# Reshaping a minibinder against a DUF721 protein

A phenylalanine projects from one helix of the target, a DUF721 domain-containing protein from Pirellulaceae, amid alanines, glutamines and charged side chains. A 70-residue minibinder was modelled against this surface.

Target sequence: MKPRRDDRSGQRGPQAMGDLVAGLMARSGYAQVQSADALQEAWSKAAGDAFAAHSRAGNINRGKLEVWVENSAISQAISFQKREILKQLQTALPDRRIEEIRIKVGRIN

Starting binder: VSEEDYTEEEEELLEGYFEEAEEEFRRKFPGLDFDKLSEEDRERVREETLRLPIEAHRRFLEEVARRRAQ

Here is the predicted structure of the unmutated complex.
């Protein structure tokens, strides 16, 4: 679904100082977005596109990657490949020091 | 956060369906080493990894609905 055609509307405000602040915020947020995008991309690659459609990667806390899934069937499906998924995450993001995947059932929107 | 108010009996039933799915998975892919599979077999494994638990969960929900309708 692609109804978000209005994300360009953020440029309707005042121009002068607003442009400078927006640039600084975008650079700050860009680094954060890249980091989050890299994590989600690594998750999708490690788990597969089908699992990514029914899950989302959350935060990493003390080496434990939080993963939210739609229901316990998806949780069980990930468990079949948990060791391989973890191995691929560690290979893709070694500096994140992911040691474990913690699966939680909940909303993924 | 929870998958609703399943009774302890219902939770045990769900676990049984997932155990059957895991047993079937192991029979289809004994001694699985993902890095040593052909690309065709990797895709087969990923498809079954998703299909088996989803099918087991569907069967569980149907059985629970049957029992609660009694």
């Amino acid at each position: 679904m692609k109804p978000r055609r209005d994300d360009r509307s953020g440029q309707r405000g005042p121009q002068a100082m607003g442009d400078l602040v927006a640039g600084l915020m975008a650079r700050s947020g860009y680094a954060q977005v890249q980091s989050a995008d890299a994590l989600q991309e690594a998750w999708s690659k490690a788990a597969g596109d089908a699992f990514a459609a029914h899950s989302r990667a959350g935060n990493i806390n003390r080496g434990k990657l939080e993963v939210w899934v739609e229901n316990s069937a998806i949780s069980q499906a990930i468990s079949f490949q948990k060791r391989e998924i973890l191995k691929q995450l560690q290979t893709a993001l070694p500096d994140r020091r992911i040691e474990e995947i913690r699966i939680k059932v909940g909303r993924i929107n | 956060v929870s998958e609703e108010d399943y009774t302890e009996e219902e939770e045990e039933l769900l676990e049984g369906y997932f155990e059957e799915a895991e047993e079937e998975f192991r029979r289809k892919f004994p001694g699985l080493d993902f890095d040593k599979l052909s690309e065709e077999d990797r895709e087969r494994v990923r498809e079954e990894t998703l299909r088996l638990p989803i099918e087991a969960h569907r069967r569980f929900l149907e059985e629970v609905a049957r029992r609660r309708a009694q």

All structures and effects described here were computed, not measured in an experiment. Each variant was made from the template, meaning the best design so far, and its replacements were carried forward only if it improved on that template.

## F25M and H57S

My guess from the modelling was that F25M with H57S weakened binding. In the template, Phe25 lay against that projecting target ring, Phe80, while His57 touched target Asn71 and Ala73. The variant could not be placed reliably, so its contacts and each replacement's share of the loss remained unknown.

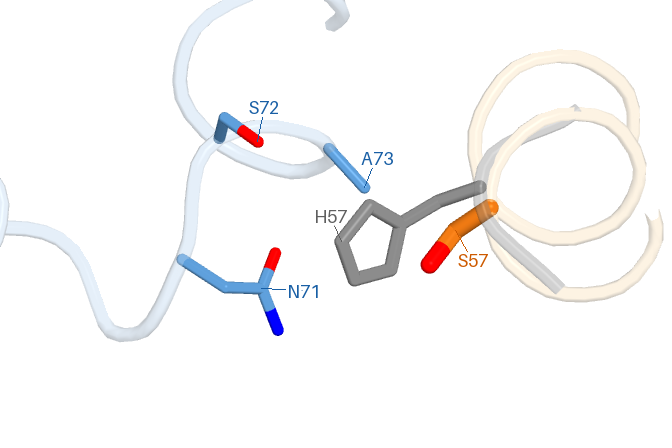
H57S is overlaid on the earlier pose, with the old side chain gray, the new one orange, and target Asn71, Ser72 and Ala73 blue. These views use one predicted model apiece and draw its polar contacts as dashes; the text goes by what most predictions agree on, which may be fewer bonds.

## L50M and P53N

This variant showed far better predicted binding and became the template. Met50 kept leucine's contacts with target Ala50 and Phe51 and also reached His54. Asn53 retained proline's contacts with target Ala73, Gln76 and Ala77 but lost Phe80. Removing a proline may have steadied the binder's second helix, though neither replacement was tested alone.

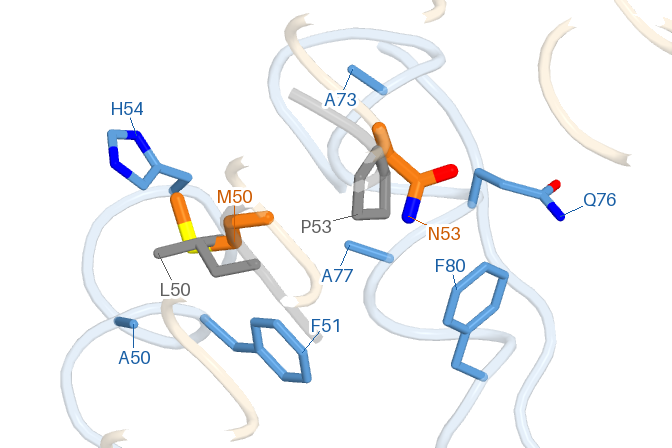
L50M and P53N are shown with target Ala50, Phe51, His54, Ala73, Gln76, Ala77 and Phe80.

## F34L

In the model, the F34L variant seemed to bind about as strongly as the template, which was retained. Both side chains reached from the binder's loop to target Gln81 and Glu84, suggesting that the ring was dispensable.

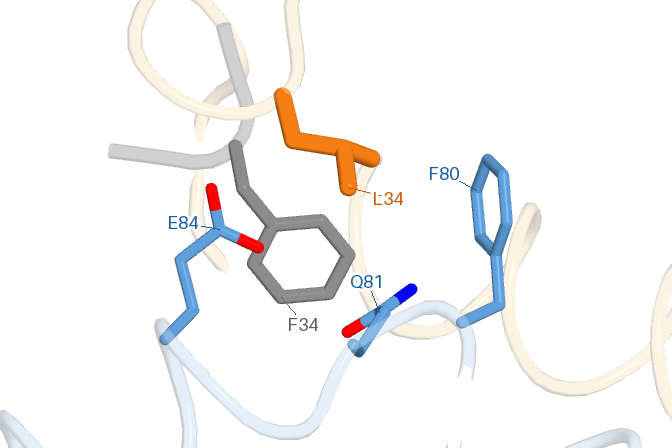
F34L is shown with target Phe80, Gln81 and Glu84.

## F25L

I read the prediction as saying that F25L weakened binding. Leu25, in the first helix, still touched target Phe80, while binder Asn53 lost target Ala73 and two binder arginines gained contacts. Perhaps leucine was a poor substitute for packing between two aromatic rings.

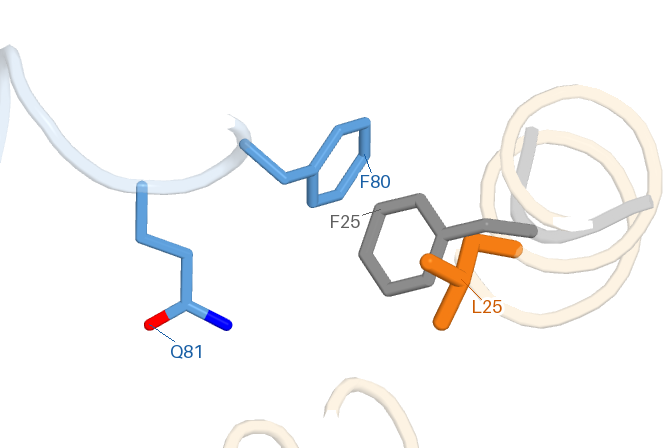
F25L is shown with target Phe80 and Gln81.

## E22D and M50F

This variant showed far poorer computed binding and had no dependable pose. Binder Glu22 had touched target Phe80, and Met50 had rested against target Ala50, Phe51 and His54. A rigid ring may have fitted badly there, but shortening residue 22 could also have mattered.

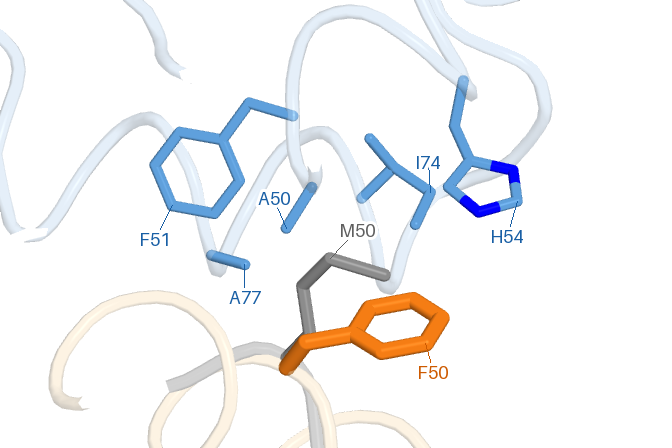
M50F is overlaid on the earlier pose beside target Ala50, Phe51 and His54.

## L14Y and E43L

It seemed from the prediction that this variant bound far less strongly than the template, and its placement was uncertain. Binder Leu14 had only grazed target Ser72, whereas Glu43 had hydrogen-bonded to the target backbone at Asp49 and Ala50. A leucine side chain cannot make those bonds, a plausible cause, although the tyrosine may have contributed.

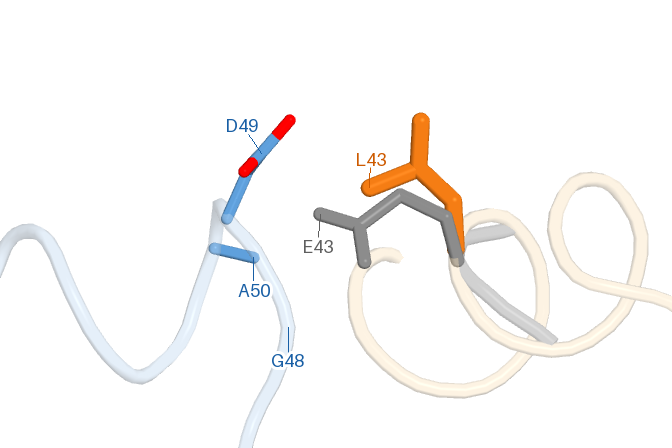
E43L is overlaid on the earlier pose beside target Gly48, Asp49 and Ala50.

## E22R

My reading of the model was that E22R strengthened binding, and it was carried forward. Arginine touched target Phe80 as glutamate had, and binder Asp35 no longer sat close to the like-charged target Glu84. That relief may have helped, as may a positive charge beside an aromatic ring.

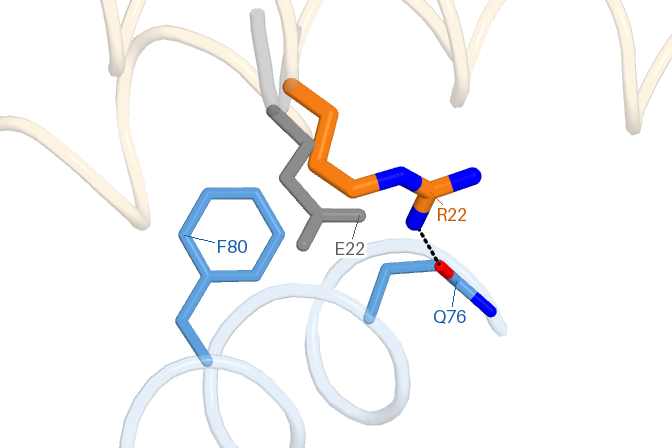
E22R is shown with target Gln76 and Phe80.

## F34I and D35E

This loop variant showed better predicted binding and became the template. Ile34 preserved the contacts with target Gln81 and Glu84. Where Asp35 had scarcely reached target Lys87, the longer Glu35 formed a salt bridge, despite approaching the negative target Glu84. The bridge was a likely benefit, though inseparable from the isoleucine's effect.

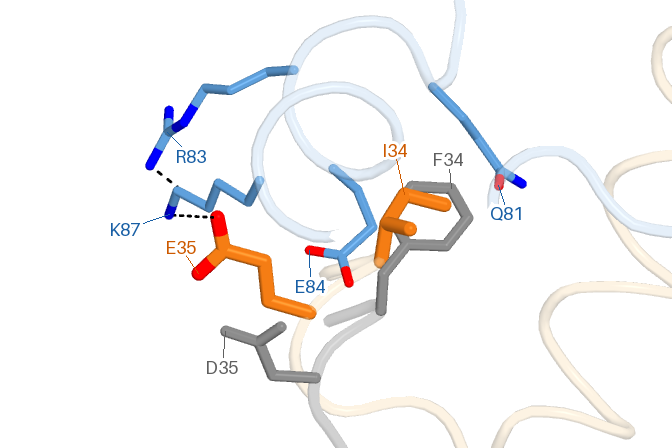
F34I and D35E are shown with target Gln81, Arg83, Glu84 and Lys87.

## R42K

The R42K variant appeared, computationally, to bind about as strongly as the template, so arginine stayed. Both residues formed a salt bridge from the second helix to target Glu84, suggesting that either positive group served.

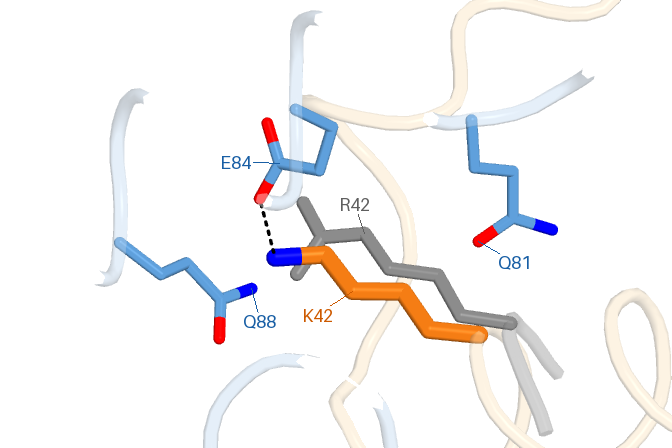
R42K is shown with target Gln81, Glu84 and Gln88.

## F25L and I54A

My guess from the calculation was that this pair weakened binding. Leu25 still met target Phe80, and Ala54 lost isoleucine's faint contact with target Ile74. Binder Leu32 gained contact with Phe80 as Arg22 lost it, and binder Asn53 left target Gln76. Since F25L had already fared worse alone, the alanine's role was unclear.

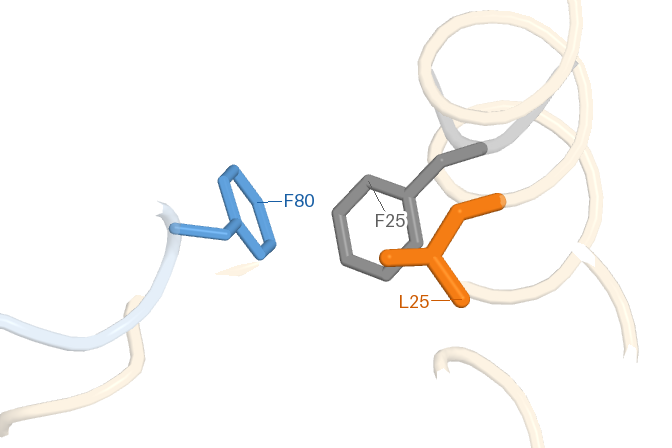
F25L is shown with target Phe80.

## F18N and R46W

This variant showed much poorer predicted binding, with no trustworthy pose. Binder Phe18 had covered target Ser72, Ala73 and Gln76. Binder Arg46 had lain against target Phe51 and hydrogen-bonded to Gln81 and the Ala47 backbone. Asparagine offers less packing surface and tryptophan fewer hydrogen-bond donors, so either could have hurt.

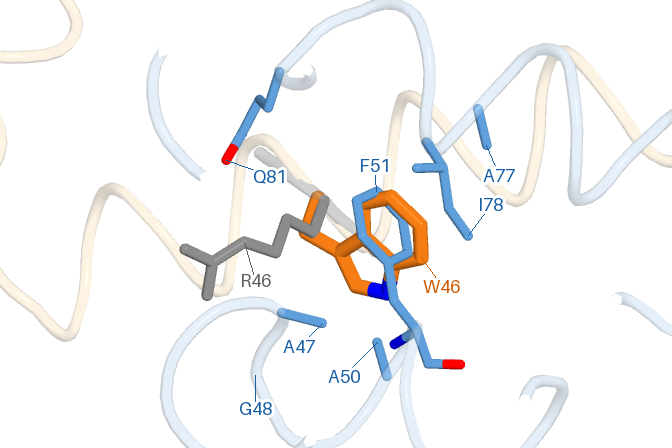
R46W is overlaid on the earlier pose beside target Ala47, Phe51 and Gln81.

## L14T and M50W

In the model, this variant seemed to bind far less strongly than the template and could not be positioned reliably. Binder Leu14 had been peripheral, while Met50 had nestled against target Ala50, Phe51 and His54. As with M50F, crowding by a ring was plausible but not isolated.

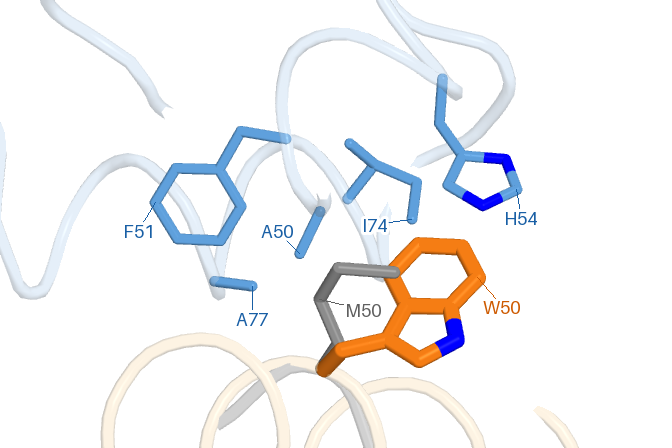
M50W is overlaid on the earlier pose beside target Ala50, Phe51 and His54.

## F18I and I34F

I took the prediction to mean that this pair weakened binding. Ile18 kept target Ala73 and Gln76 but lost Ser72, while Phe34 met the same partners as isoleucine. Contacts elsewhere were both gained and lost, so reduced coverage at position 18 was only a tentative explanation.

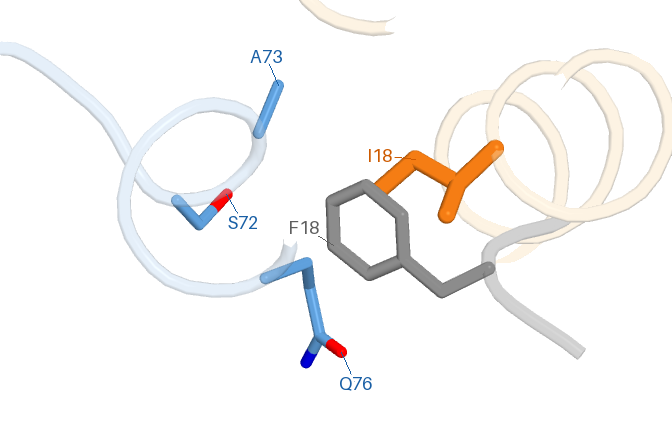
F18I is shown with target Ser72, Ala73 and Gln76.

## E47R and M50L

This variant showed better computed binding, and both replacements were kept. Arg47 rested on target Ala50, which glutamate had only brushed, and its charge may have suited the neighbouring target Asp49. Leu50 kept methionine's partners and added target Ala77, while binder Ile54 settled against target Ile74. Leucine's return hinted that the earlier gain had not required methionine.

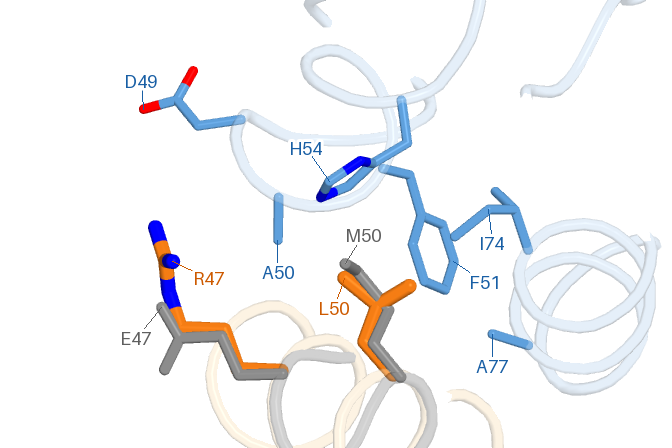
M50L and E47R are shown with target Asp49, Ala50, Phe51, His54, Ile74 and Ala77.

## F18S and R46Q

It seemed from the modelling that this variant bound far less strongly than the template. Of phenylalanine's contacts, Ser18 retained only a graze of target Gln76. Gln46 still bonded to target Gln81 but lost Phe51 and the backbone bonds to target Ala46 and Ala47. Binder Glu43 also lost its bonds to the target backbone, suggesting wider loosening.

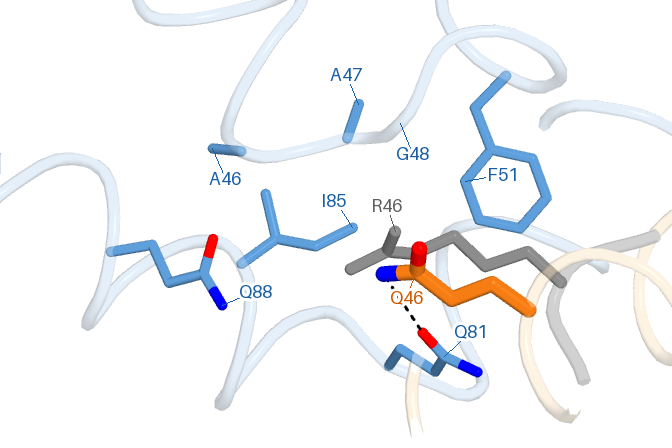
R46Q is shown with target Ala46, Ala47, Phe51 and Gln81.

## F18R and E39R

My guess from the prediction was that these replacements weakened binding. Arg18 hydrogen-bonded to target Ser72 and touched Gln76, but lost Ala73. Binder residue 39 merely skimmed the target, at Gln88 before and Lys45 after. The new bond may not have repaid the lost ring packing.

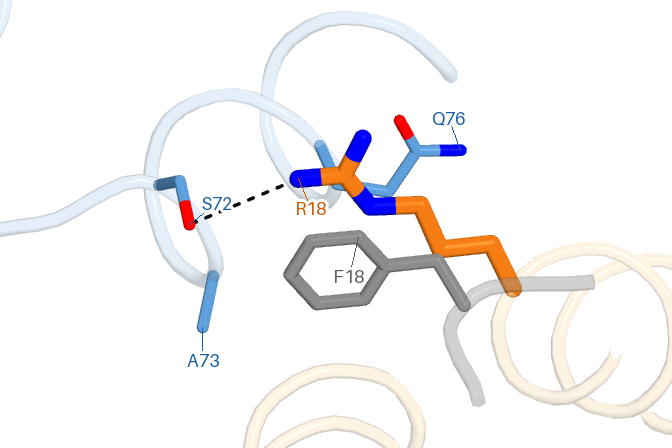
F18R is shown with target Ser72, Ala73 and Gln76.

## I34F and N53F

This variant showed essentially unchanged predicted binding and was not adopted. Phe53 added target Ala77 and Phe80 to asparagine's partners, while Phe34 kept target Gln81 but lost Phe80 and Glu84. The gain and loss may have cancelled.

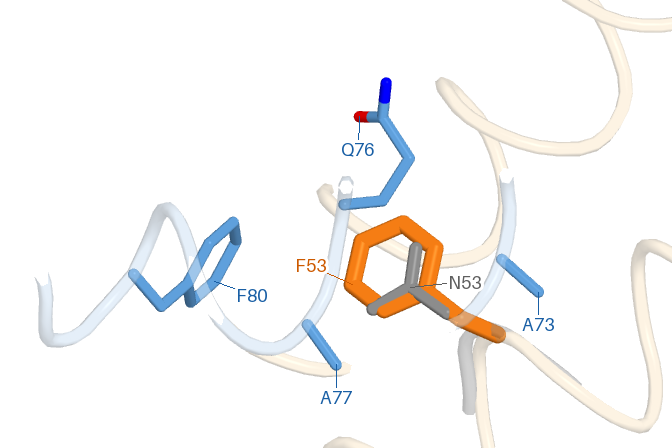
N53F is shown with target Ala73, Gln76, Ala77 and Phe80.

## The final design and what the target favored

The best design carried E22R, F34I, D35E, E47R and P53N. It had a confidently modelled interface and was predicted to bind far better than the start.

Final binder: VSEEDYTEEEEELLEGYFEEAREEFRRKFPGLDIEKLSEEDRERVRRETLRLNIEAHRRFLEEVARRRAQ

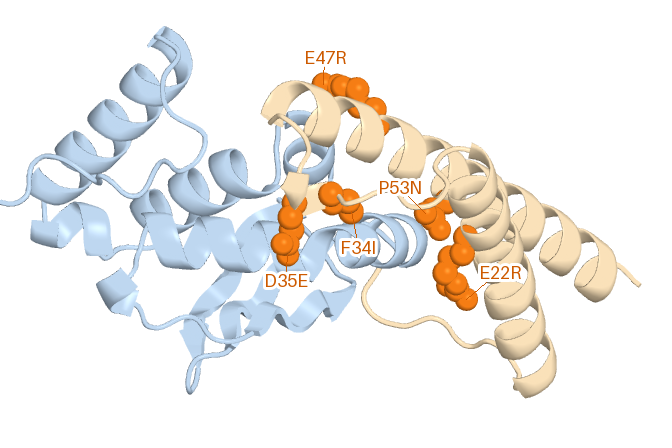
The final complex shows the target in pale blue and the binder in pale orange, with side chains that differ from the start as orange spheres.

On the binder's first helix, the predictions favored phenylalanine at 18, spanning target Ser72, Ala73 and Gln76, and at 25, against target Phe80. They also preferred arginine to glutamate at 22, where it finally bonded to target Gln76. The loop did best with a hydrophobic residue at 34 and a glutamate at 35 reaching target Arg83 and Lys87.

On the second helix, the favored design placed a positive residue at 42 opposite target Glu84, used Glu43 and Arg46 to grip the target backbone, and set Arg47 against target Ala50. Position 50 suited leucine or methionine beside target Phe51, and position 53 accepted asparagine or phenylalanine in place of proline.

The predictions argued against losing the rings at 18 and 25, adding a ring at 50, or giving up the backbone bonds made by 43 and 46. Of these cautions, only the one at 25 rested on a replacement tested alone.